# Redesigning a minibinder against TraF

The starting design is a 79-residue minibinder aimed at the bacterial conjugal transfer protein TraF. The structures here are all predictions, and every verdict on binding is a computational judgement of the modelled interface, with nothing measured.

Target sequence: MKLKIITLAGLCLISNSLLPQARQVDRNVTLLQQRIDRVHGVIEFDELLKQFPGMKPSTLLHEVIRTKPTVIEFYQPSCSACDQMHSVFKELHAHAQQINLKVRIIKVNAAKYPGIAKLFIVTRTPMLAVYNKGRRIPGSVYHGTMELSELVRYIRVSLQ

Starting binder: EEEEREELREELAERVAKILRTKDGNAVAYEKKNPDGDWYVRIEIGGKVIYIEFFDEELLKLSDEELLEAILAVIEEEQ

A model of the two together, with the target as the first chain:
């Protein structure tokens, strides 16, 4: 075994372990961050992905939580509590200017993205959590439904 | 603190490498640093590259089976 490999295996010759160079942060990261920073309001994750073609889902979601405070709601189809939260988010969106929240809200279908949901520690749906600077804010995990006024308070308290 | 978080990142990278080698003997995983100071695990398996950013130390509470399943699911999701 030579890894190098080491190569080989690594691969061979070179190292192949030869592994490719460690990923370098692309010079375009700042431009990408600026585009992501313009995302606001309530948006479905699949619709967000369409705005960034070629970007992998896990990468986009991590960039979203790095660039500014973000609420993520993980939901599933055939989930009545999730359907209730869908209505609450529609109401929040309709009153967004009046409510004046300085946060983006991303809705993620955990049945479509089960690997991502697991890496975000989703244990059941609906689940809300608040993220800032790439980390989940301690104490922000919430399971179940909220009414609009509760959701607004939850967001404001989590971001204090 | 940052020192404990660094140890957790190294522990996660070692667990991931060990787990993935049960599926592909050439799989590798190792930590790298983001420009904003956070670390991530870069995974190479089966010609694919995947990144796991350390946004929550609770990732270490997943069982090996759960972590493997999540990683393989992300690979599938991103094909």
């Amino acid at each position: 075994m030579k890894l190098k490999i080491i190569t080989l295996a690594g691969l061979c010759l070179i190292s192949n372990s030869l592994l490719p160079q460690a990923r370098q942060v692309d010079r375009n990261v700042t431009l990408l961050q600026q585009r992501i920073d313009r995302v606001h309001g309530v948006i479905e994750f699949d619709e967000l992905l369409k705005q960034f073609p070629g970007m992998k889902p896990s990468t986009l979601l991590h960039e979203v939580i790095r660039t500014k405070p973000t609420v993520i709601e993980f939901y599933q189809p055939s989930c009545s509590a999730c359907d209730q939260m869908h209505s609450v988010f529609k109401e929040l969106h309709a009153h967004a200017q009046q409510i004046n929240l300085k946060v983006r809200i991303i809705k993620v279908n955990a049945a479509k993205y089960p690997g991502i949901a697991k890496l975000f520690i989703v244990t059941r749906t609906p689940m809300l959590a608040v993220y800032n600077k790439g980390r989940r804010i301690p104490g922000s995990v919430y399971h179940g439904t909220m009414e609009l006024s509760e959701l607004v308070r939850y967001i404001r308290v989590s971001l204090q | 603190e940052e020192e404990e978080r660094e140890e957790l990142r190294e522990e996660l990278a070692e667990r991931v490498a060990k787990i993935l080698r049960t599926k592909d003997g050439n799989a590798v995983a190792y930590e790298k640093k983001n420009p904003d100071g956070d670390w991530y695990v870069r995974i190479e398996i089966g010609g694919k590259v995947i990144y796991i950013e350390f946004f929550d130390e609770e990732l270490l509470k997943l069982s090996d089976e759960e972590l493997l399943e999540a990683i393989l699911a992300v690979i599938e999701e991103e094909q």

The binder lays its third helix along the target, with A70 against target K118 and L119, and V74 against G115, I116 and L119. At the end of that helix, E77 and E78 hydrogen-bond to target G115 and S58 respectively. Binder I52, F55 and L59 also gather around target L119. Salt bridges join binder D36 to target R66, E66 to K118, and both D56 and E58 to R136.

Each step makes substitutions in the baseline, the best design so far, and is compared with it.

1. K32M+E77W makes the modelled interaction much weaker, leaving no reliable placement for the binder. K32, on the first strand, has no lasting target contact, while E77 rests on target Y113 and P114 and hydrogen-bonds to the G115 backbone. Tryptophan cannot accept that bond as a carboxylate does, which may matter, although K32M could also contribute.

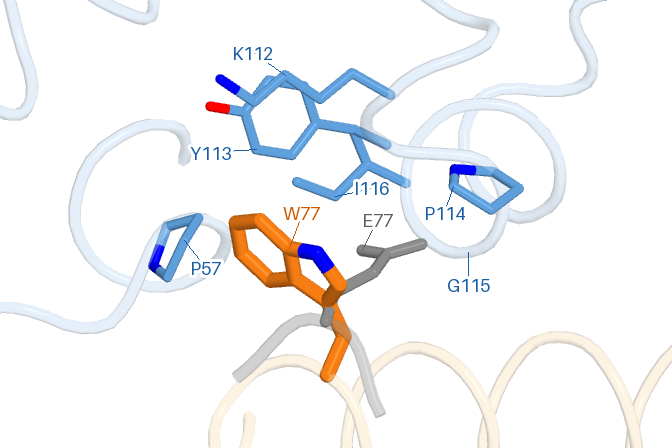
E77W near target Y113, P114 and G115, with the old side chain gray, the new one orange and target residues blue. Throughout, dashed lines are the polar contacts of just the one model drawn; the discussion ignores those that don't recur across predictions.

2. With F55D+A73P, predicted binding weakens sharply and no dependable arrangement emerges. The loop residue F55 normally touches target H62, L119 and F120, a largely nonpolar setting that is likely to suit aspartate poorly. A73 only grazes target G115, but proline there could disrupt the third helix. Either substitution might be responsible.

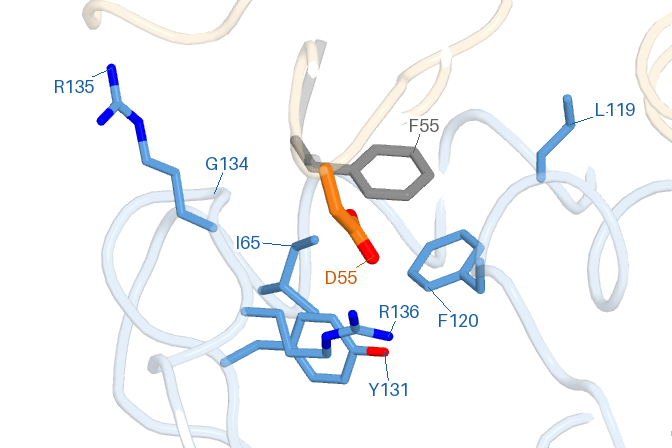
F55D, laid onto the baseline pose, near target L119, F120 and Y131.

3. L67F+E77K also gives a far weaker modelled interaction, with the binder's position unresolved. L67, in the third helix, just brushes target L119, and phenylalanine adds bulk there. Lysine at 77 reverses the charge facing the target's G115 backbone and cannot accept a hydrogen bond, a plausible cost that this pair does not isolate.

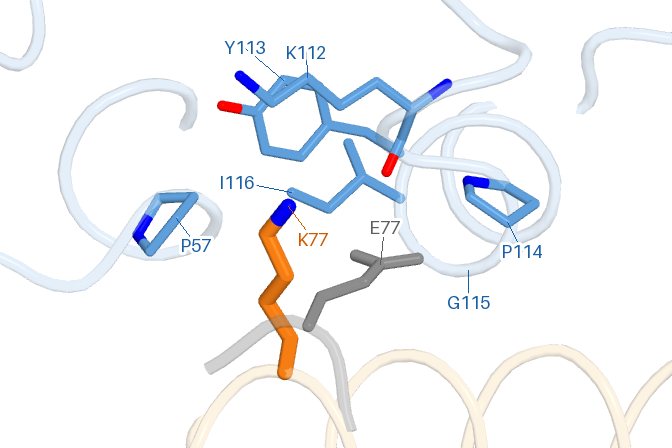
E77K, laid onto the baseline pose, beside target Y113, P114 and G115.

4. D36L leaves the modelled interaction about as strong as before. This loop position gives up its salt bridge to target R66 and leans on V29 and E63 instead. Binder E58 trades its bridge to target R136 for contact with I121, and V49 loses a backbone hydrogen bond to target K56. The gains and losses seem to cancel.

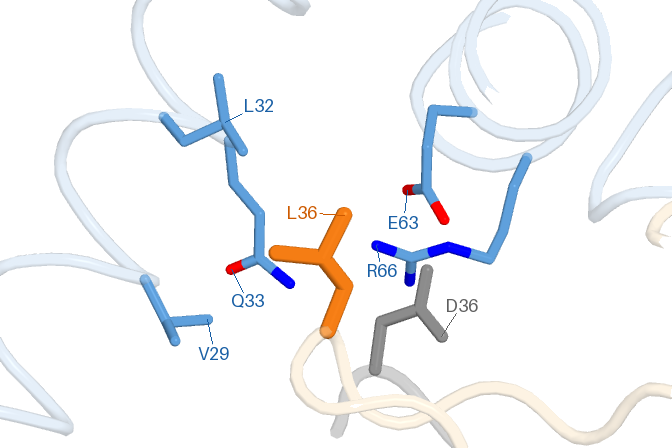
D36L near target V29, E63 and R66, with the old binder laid onto the new pose.

5. Predicted binding holds steady with D36S+E44P. Serine only skims target R66, and position 44, on the second strand, makes no sustained contact before or after. The binder moves, losing the V49 bond while E57 gains a salt bridge to target R135 and E78 a backbone bond to K56. Again, the bridge to R66 looks dispensable.

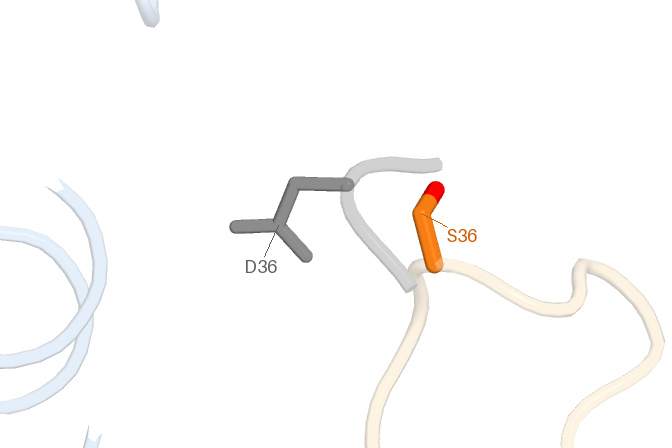
D36S, with the old binder laid onto the new pose and no target residue close enough to draw.

6. A70Q+E77H weakens the modelled interaction greatly, and the complex cannot be placed with confidence. A70 lies against target K118 and L119, where glutamine may not fit, and histidine removes the carboxylate near G115. Every replacement of E77 so far has come with a large predicted loss, though always alongside another substitution.

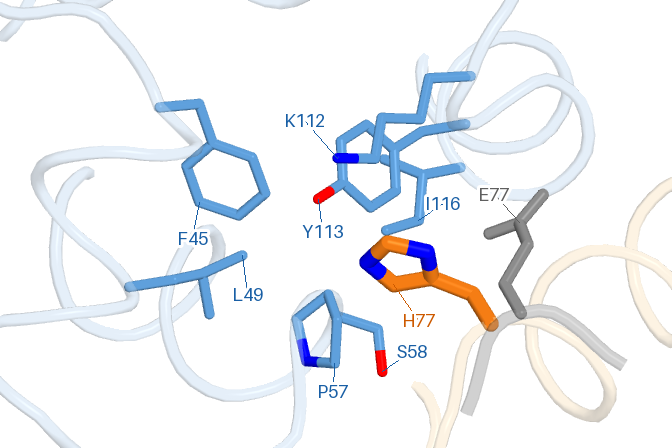
E77H, laid onto the baseline pose, near target K112, Y113 and I116.

7. The modelled interaction is again much weaker with D36E+A70Q, which yields no trustworthy pose. Glutamate keeps the charge that D36 offers target R66 but reaches further. A70Q is shared with the previous step, suggesting that the surface at target K118 and L119 needs a small side chain, though D36E may add a cost of its own.

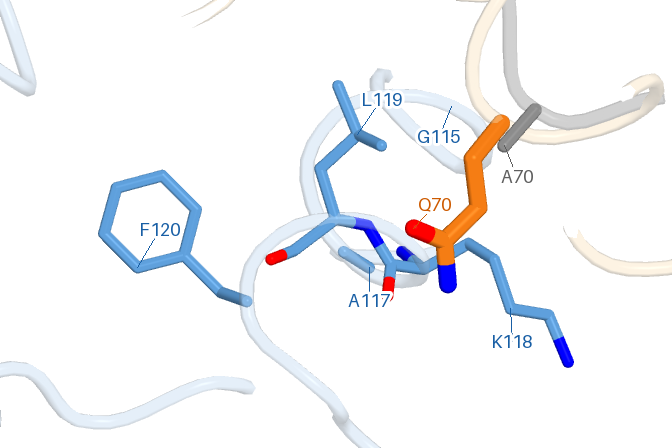
A70Q, laid onto the baseline pose, facing target K118 and L119.

8. D56L+V74I weakens predicted binding and leaves the docking uncertain. Leucine in the loop cannot keep D56's salt bridge to target R136. Isoleucine adds a carbon where V74 already nestles against target G115, I116 and L119. Lost charge pairing, crowding or both could explain the result.

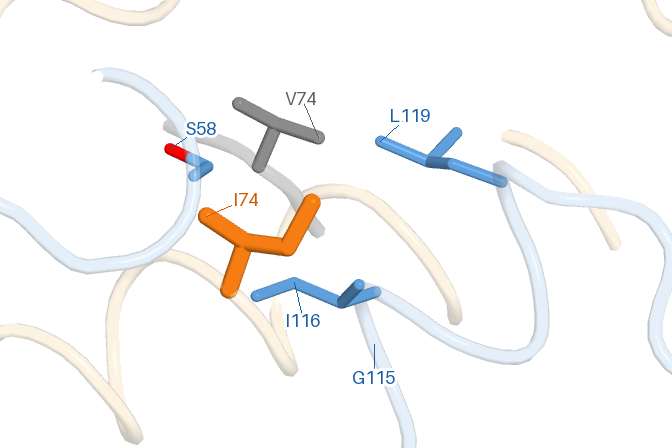
V74I beside target G115, I116 and L119.

9. E66K makes little difference to the modelled interaction. Reversing this charge in the third helix removes the salt bridge to target K118. The binder resettles, bringing E69 against K118 and taking F55 away from target H62 and F120. This bridge, too, appears to be optional.

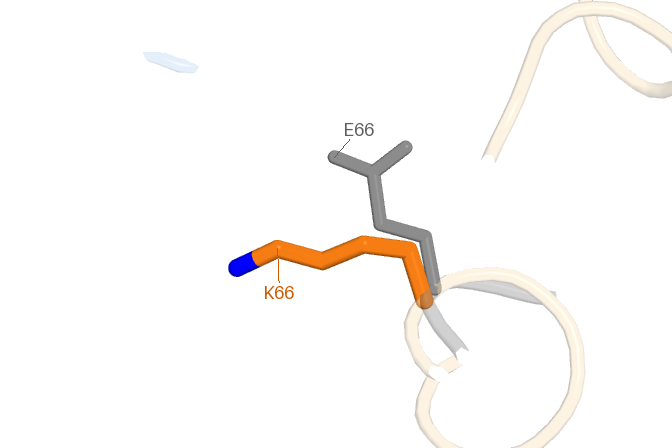
E66K, with the old binder laid onto the new pose and no target residue within drawing range.

10. L59Q+E66R is predicted to bind about as well as the baseline. In the second helix, leucine's contact with target L119 and I121 fades to a light touch with glutamine. Arginine at 66 finds no steady partner, and the V49 bond goes as the binder moves. The contacts do not explain why these losses cost so little.

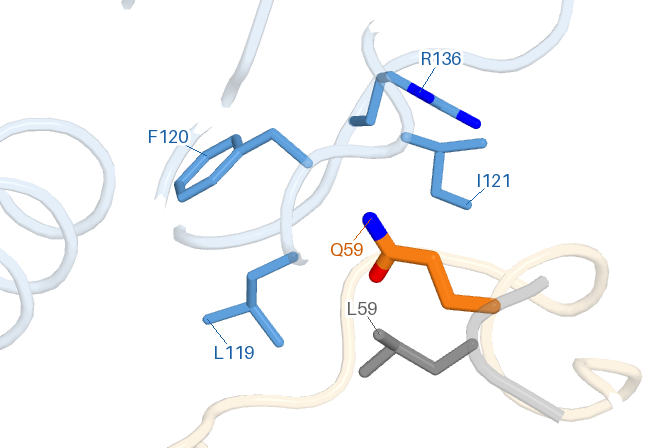
L59Q near target L119, I121 and R136.

11. After Y30L+Y51P, the modelled interaction is essentially unchanged. Position 30, on the first strand, stays out of the interface. On the third strand, Y51 hardly reaches target S58, whereas proline meets K56. In the adjusted pose, a backbone bond to target K56 comes from E78 instead of V49, and F55 leaves target F120. The tyrosine at 51 seems to contribute little here.

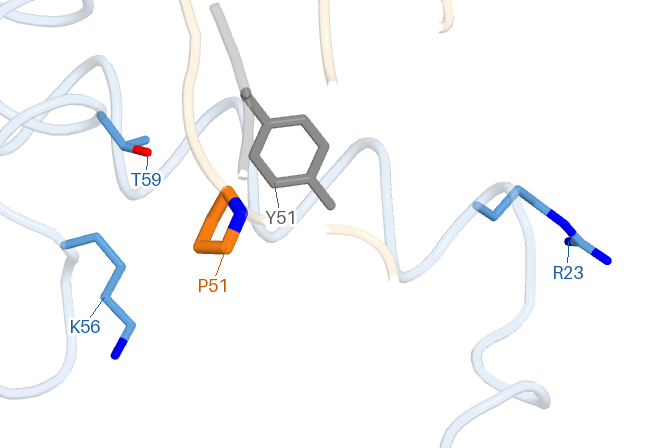
Y51P near target K56 and T59.

12. E66R alone neither strengthens nor weakens predicted binding appreciably. The bridge to target K118 disappears and the binder repositions. F55 leaves target H62 and F120, and A70 leaves L119, while E53 gains a backbone bond to H62 and E58 meets I121. Binder R9 also approaches the like-charged target R135. As with lysine, a rearranged interface appears to absorb the charge reversal.

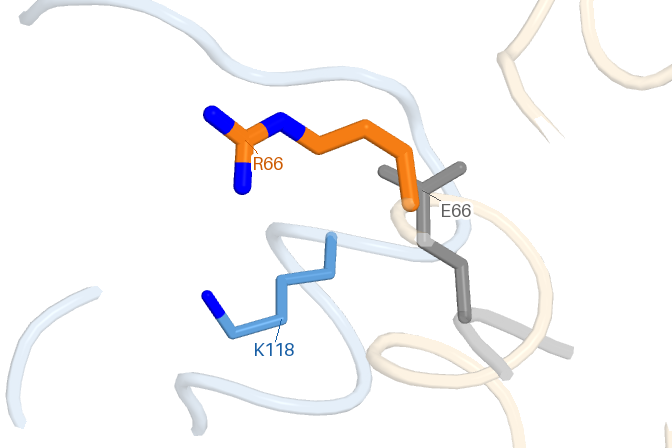
E66R beside target K118.

13. P35F+E78W gives a weaker modelled interaction, without a well-defined complex. P35 has no regular target contact, although it may shape its loop. E78 sits against target K56 and P57 and hydrogen-bonds to both the backbone and side chain of S58. A bulky indole is unlikely to reproduce that arrangement, but the two substitutions cannot be separated.

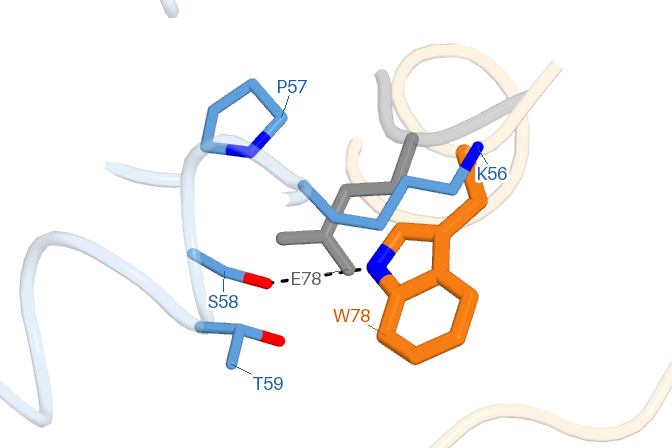
E78W near target K56, P57 and S58.

14. F55V makes the modelled interaction much stronger and becomes the new baseline. Phenylalanine touched target H62, L119 and F120, whereas valine sits against F120 and Y131. The binder reseats itself, bringing Y40 to target H62, Y51 to T59 and D38 to R135. It gives up the V49 bond and the salt bridges from D36 and E58. A smaller side chain that is still hydrophobic probably lets the binder's strands settle closer to the target.

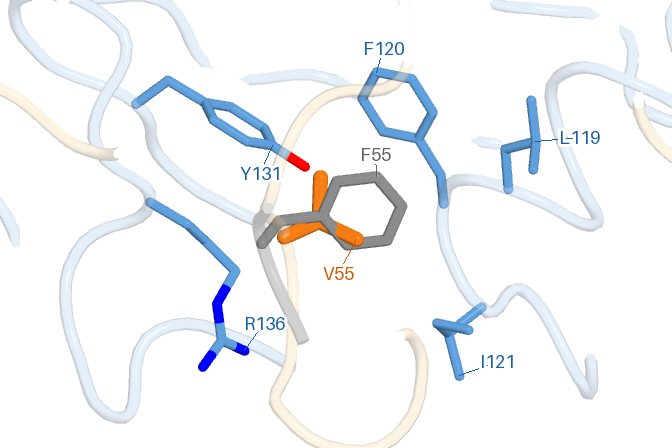
F55V near target F120, I121 and Y131, with the old binder laid onto the new pose.

15. On this baseline, D38A leaves predicted binding level. The aspartate on the second strand lies against target R135, while alanine touches the neighboring K133 and G134. That target loop seems to accept either side chain.

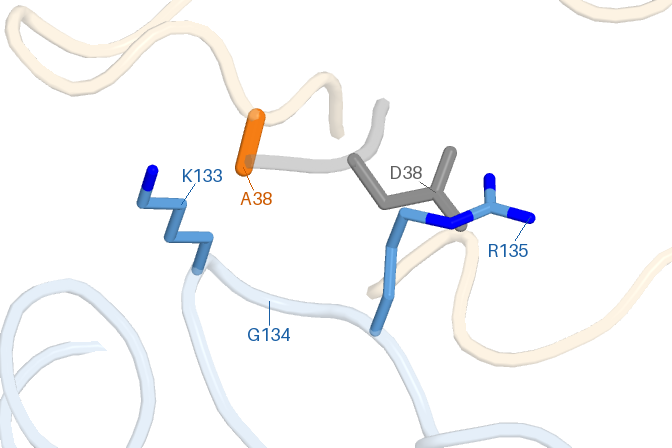
D38A beside target K133, G134 and R135.

16. With D36E alone, the modelled interaction gets weaker. D36 now only brushes target K133, and glutamate makes no stable contact. Binder L62 gains target K118, but the contacts that D38, Y40 and Y51 picked up in step 14 are lost. Since leucine and serine were tolerated on the earlier baseline, the cost may lie in how glutamate disturbs this particular fit.

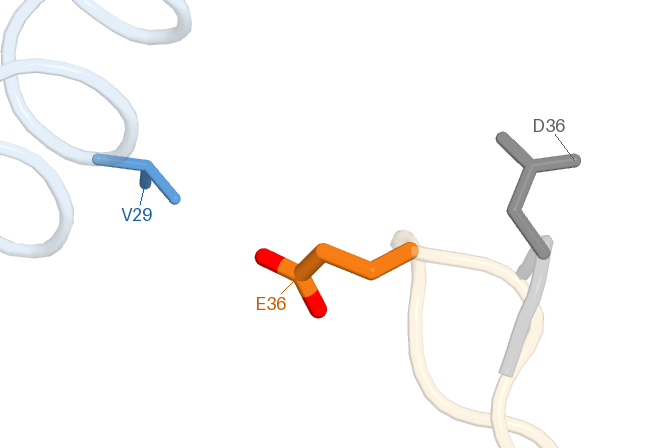
D36E near target V29, with the old binder laid onto the new pose.

17. Y51I+E78D strengthens the modelled interaction, and both substitutions join the baseline. Isoleucine keeps the contact Y51 now makes with target H62 but lets go of T59. Aspartate retains the hydrogen bonds to target S58 and the contact with K56 and P57, though not the backbone bond to K56. Binder E2 and D36 gain salt bridges to target R135 and R66, and N34 bonds to H62, while D38, I52 and E53 lose contact with R135, L119 and F120 respectively. Shorter side chains may allow a better fit, but neither can be credited alone.

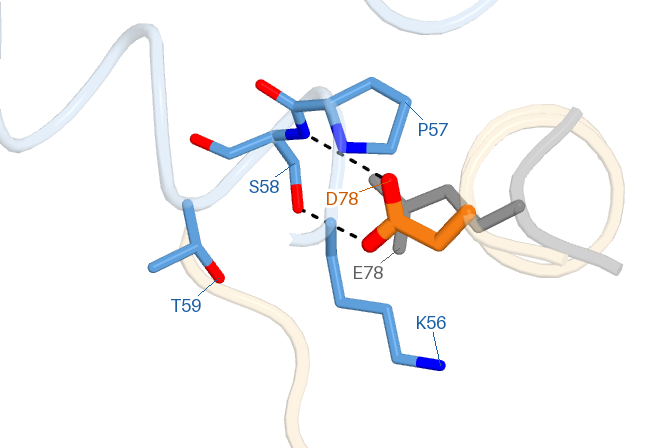
E78D near target K56, P57 and S58.

18. Predicted binding grows stronger with N34A+E66Q, and the pair is kept. N34, on the first strand, hydrogen-bonds to target H62 and lies against R66, whereas alanine scarcely reaches either. Glutamine at 66 reduces the salt bridge with target K118 to a glancing contact, and E77 loses touch with target P114. These changes are all losses, so the contacts do not account for the gain.

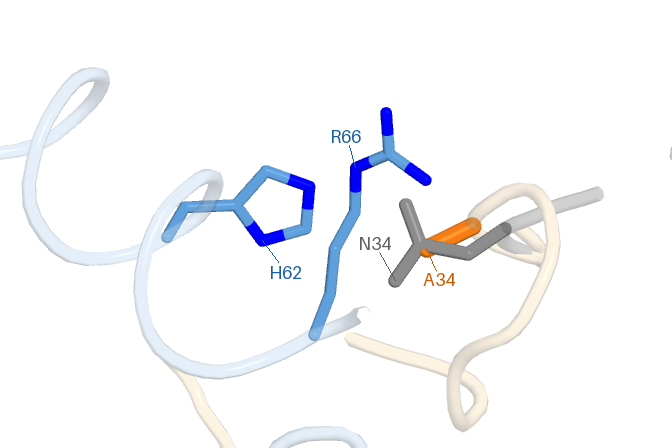
N34A beside target H62 and R66.

The best design overall comes from step 18 and carries N34A+Y51I+F55V+E66Q+E78D. Its interface is predicted with confidence, and its modelled interaction is much stronger than the starting design's.

Final binder: EEEEREELREELAERVAKILRTKDGNAVAYEKKAPDGDWYVRIEIGGKVIIIEFVDEELLKLSDEQLLEAILAVIEEDQ

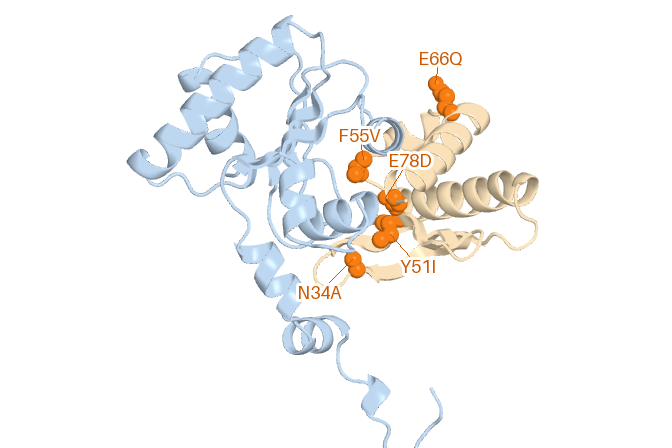
The whole final complex, with the target pale blue, the binder pale orange and side chains that differ from the start as orange spheres.

The predictions favor a binder that covers the target's nonpolar stretch from G115 to I121 with modestly sized hydrophobic side chains. Binder A70 and V74 lie along the helical part, with I52 and L59 also meeting target L119. The clearest preference is at position 55, where valine, facing target F120, I121 and Y131, is the only single substitution to bring a predicted gain. Binder Y40, I51 and E53 cover target H62.

At the end of the third helix, the predictions favor acidic hydrogen-bond acceptors, with E77 at the backbone of target G115 and I116, and D78 at S58. Binder D56 and E58 also pair with target R136, and E2 and D38 with R135. Not every charge is needed, since position 66 tolerates basic or neutral residues and position 38 tolerates alanine.

The predictions argue against glutamate at 36 once V55 is in place. They also suggest avoiding larger side chains at 70 and 74, aspartate at 55, proline at 73, leucine at 56, and aromatic or basic replacements for the terminal acids, although each of those was tested only as part of a pair.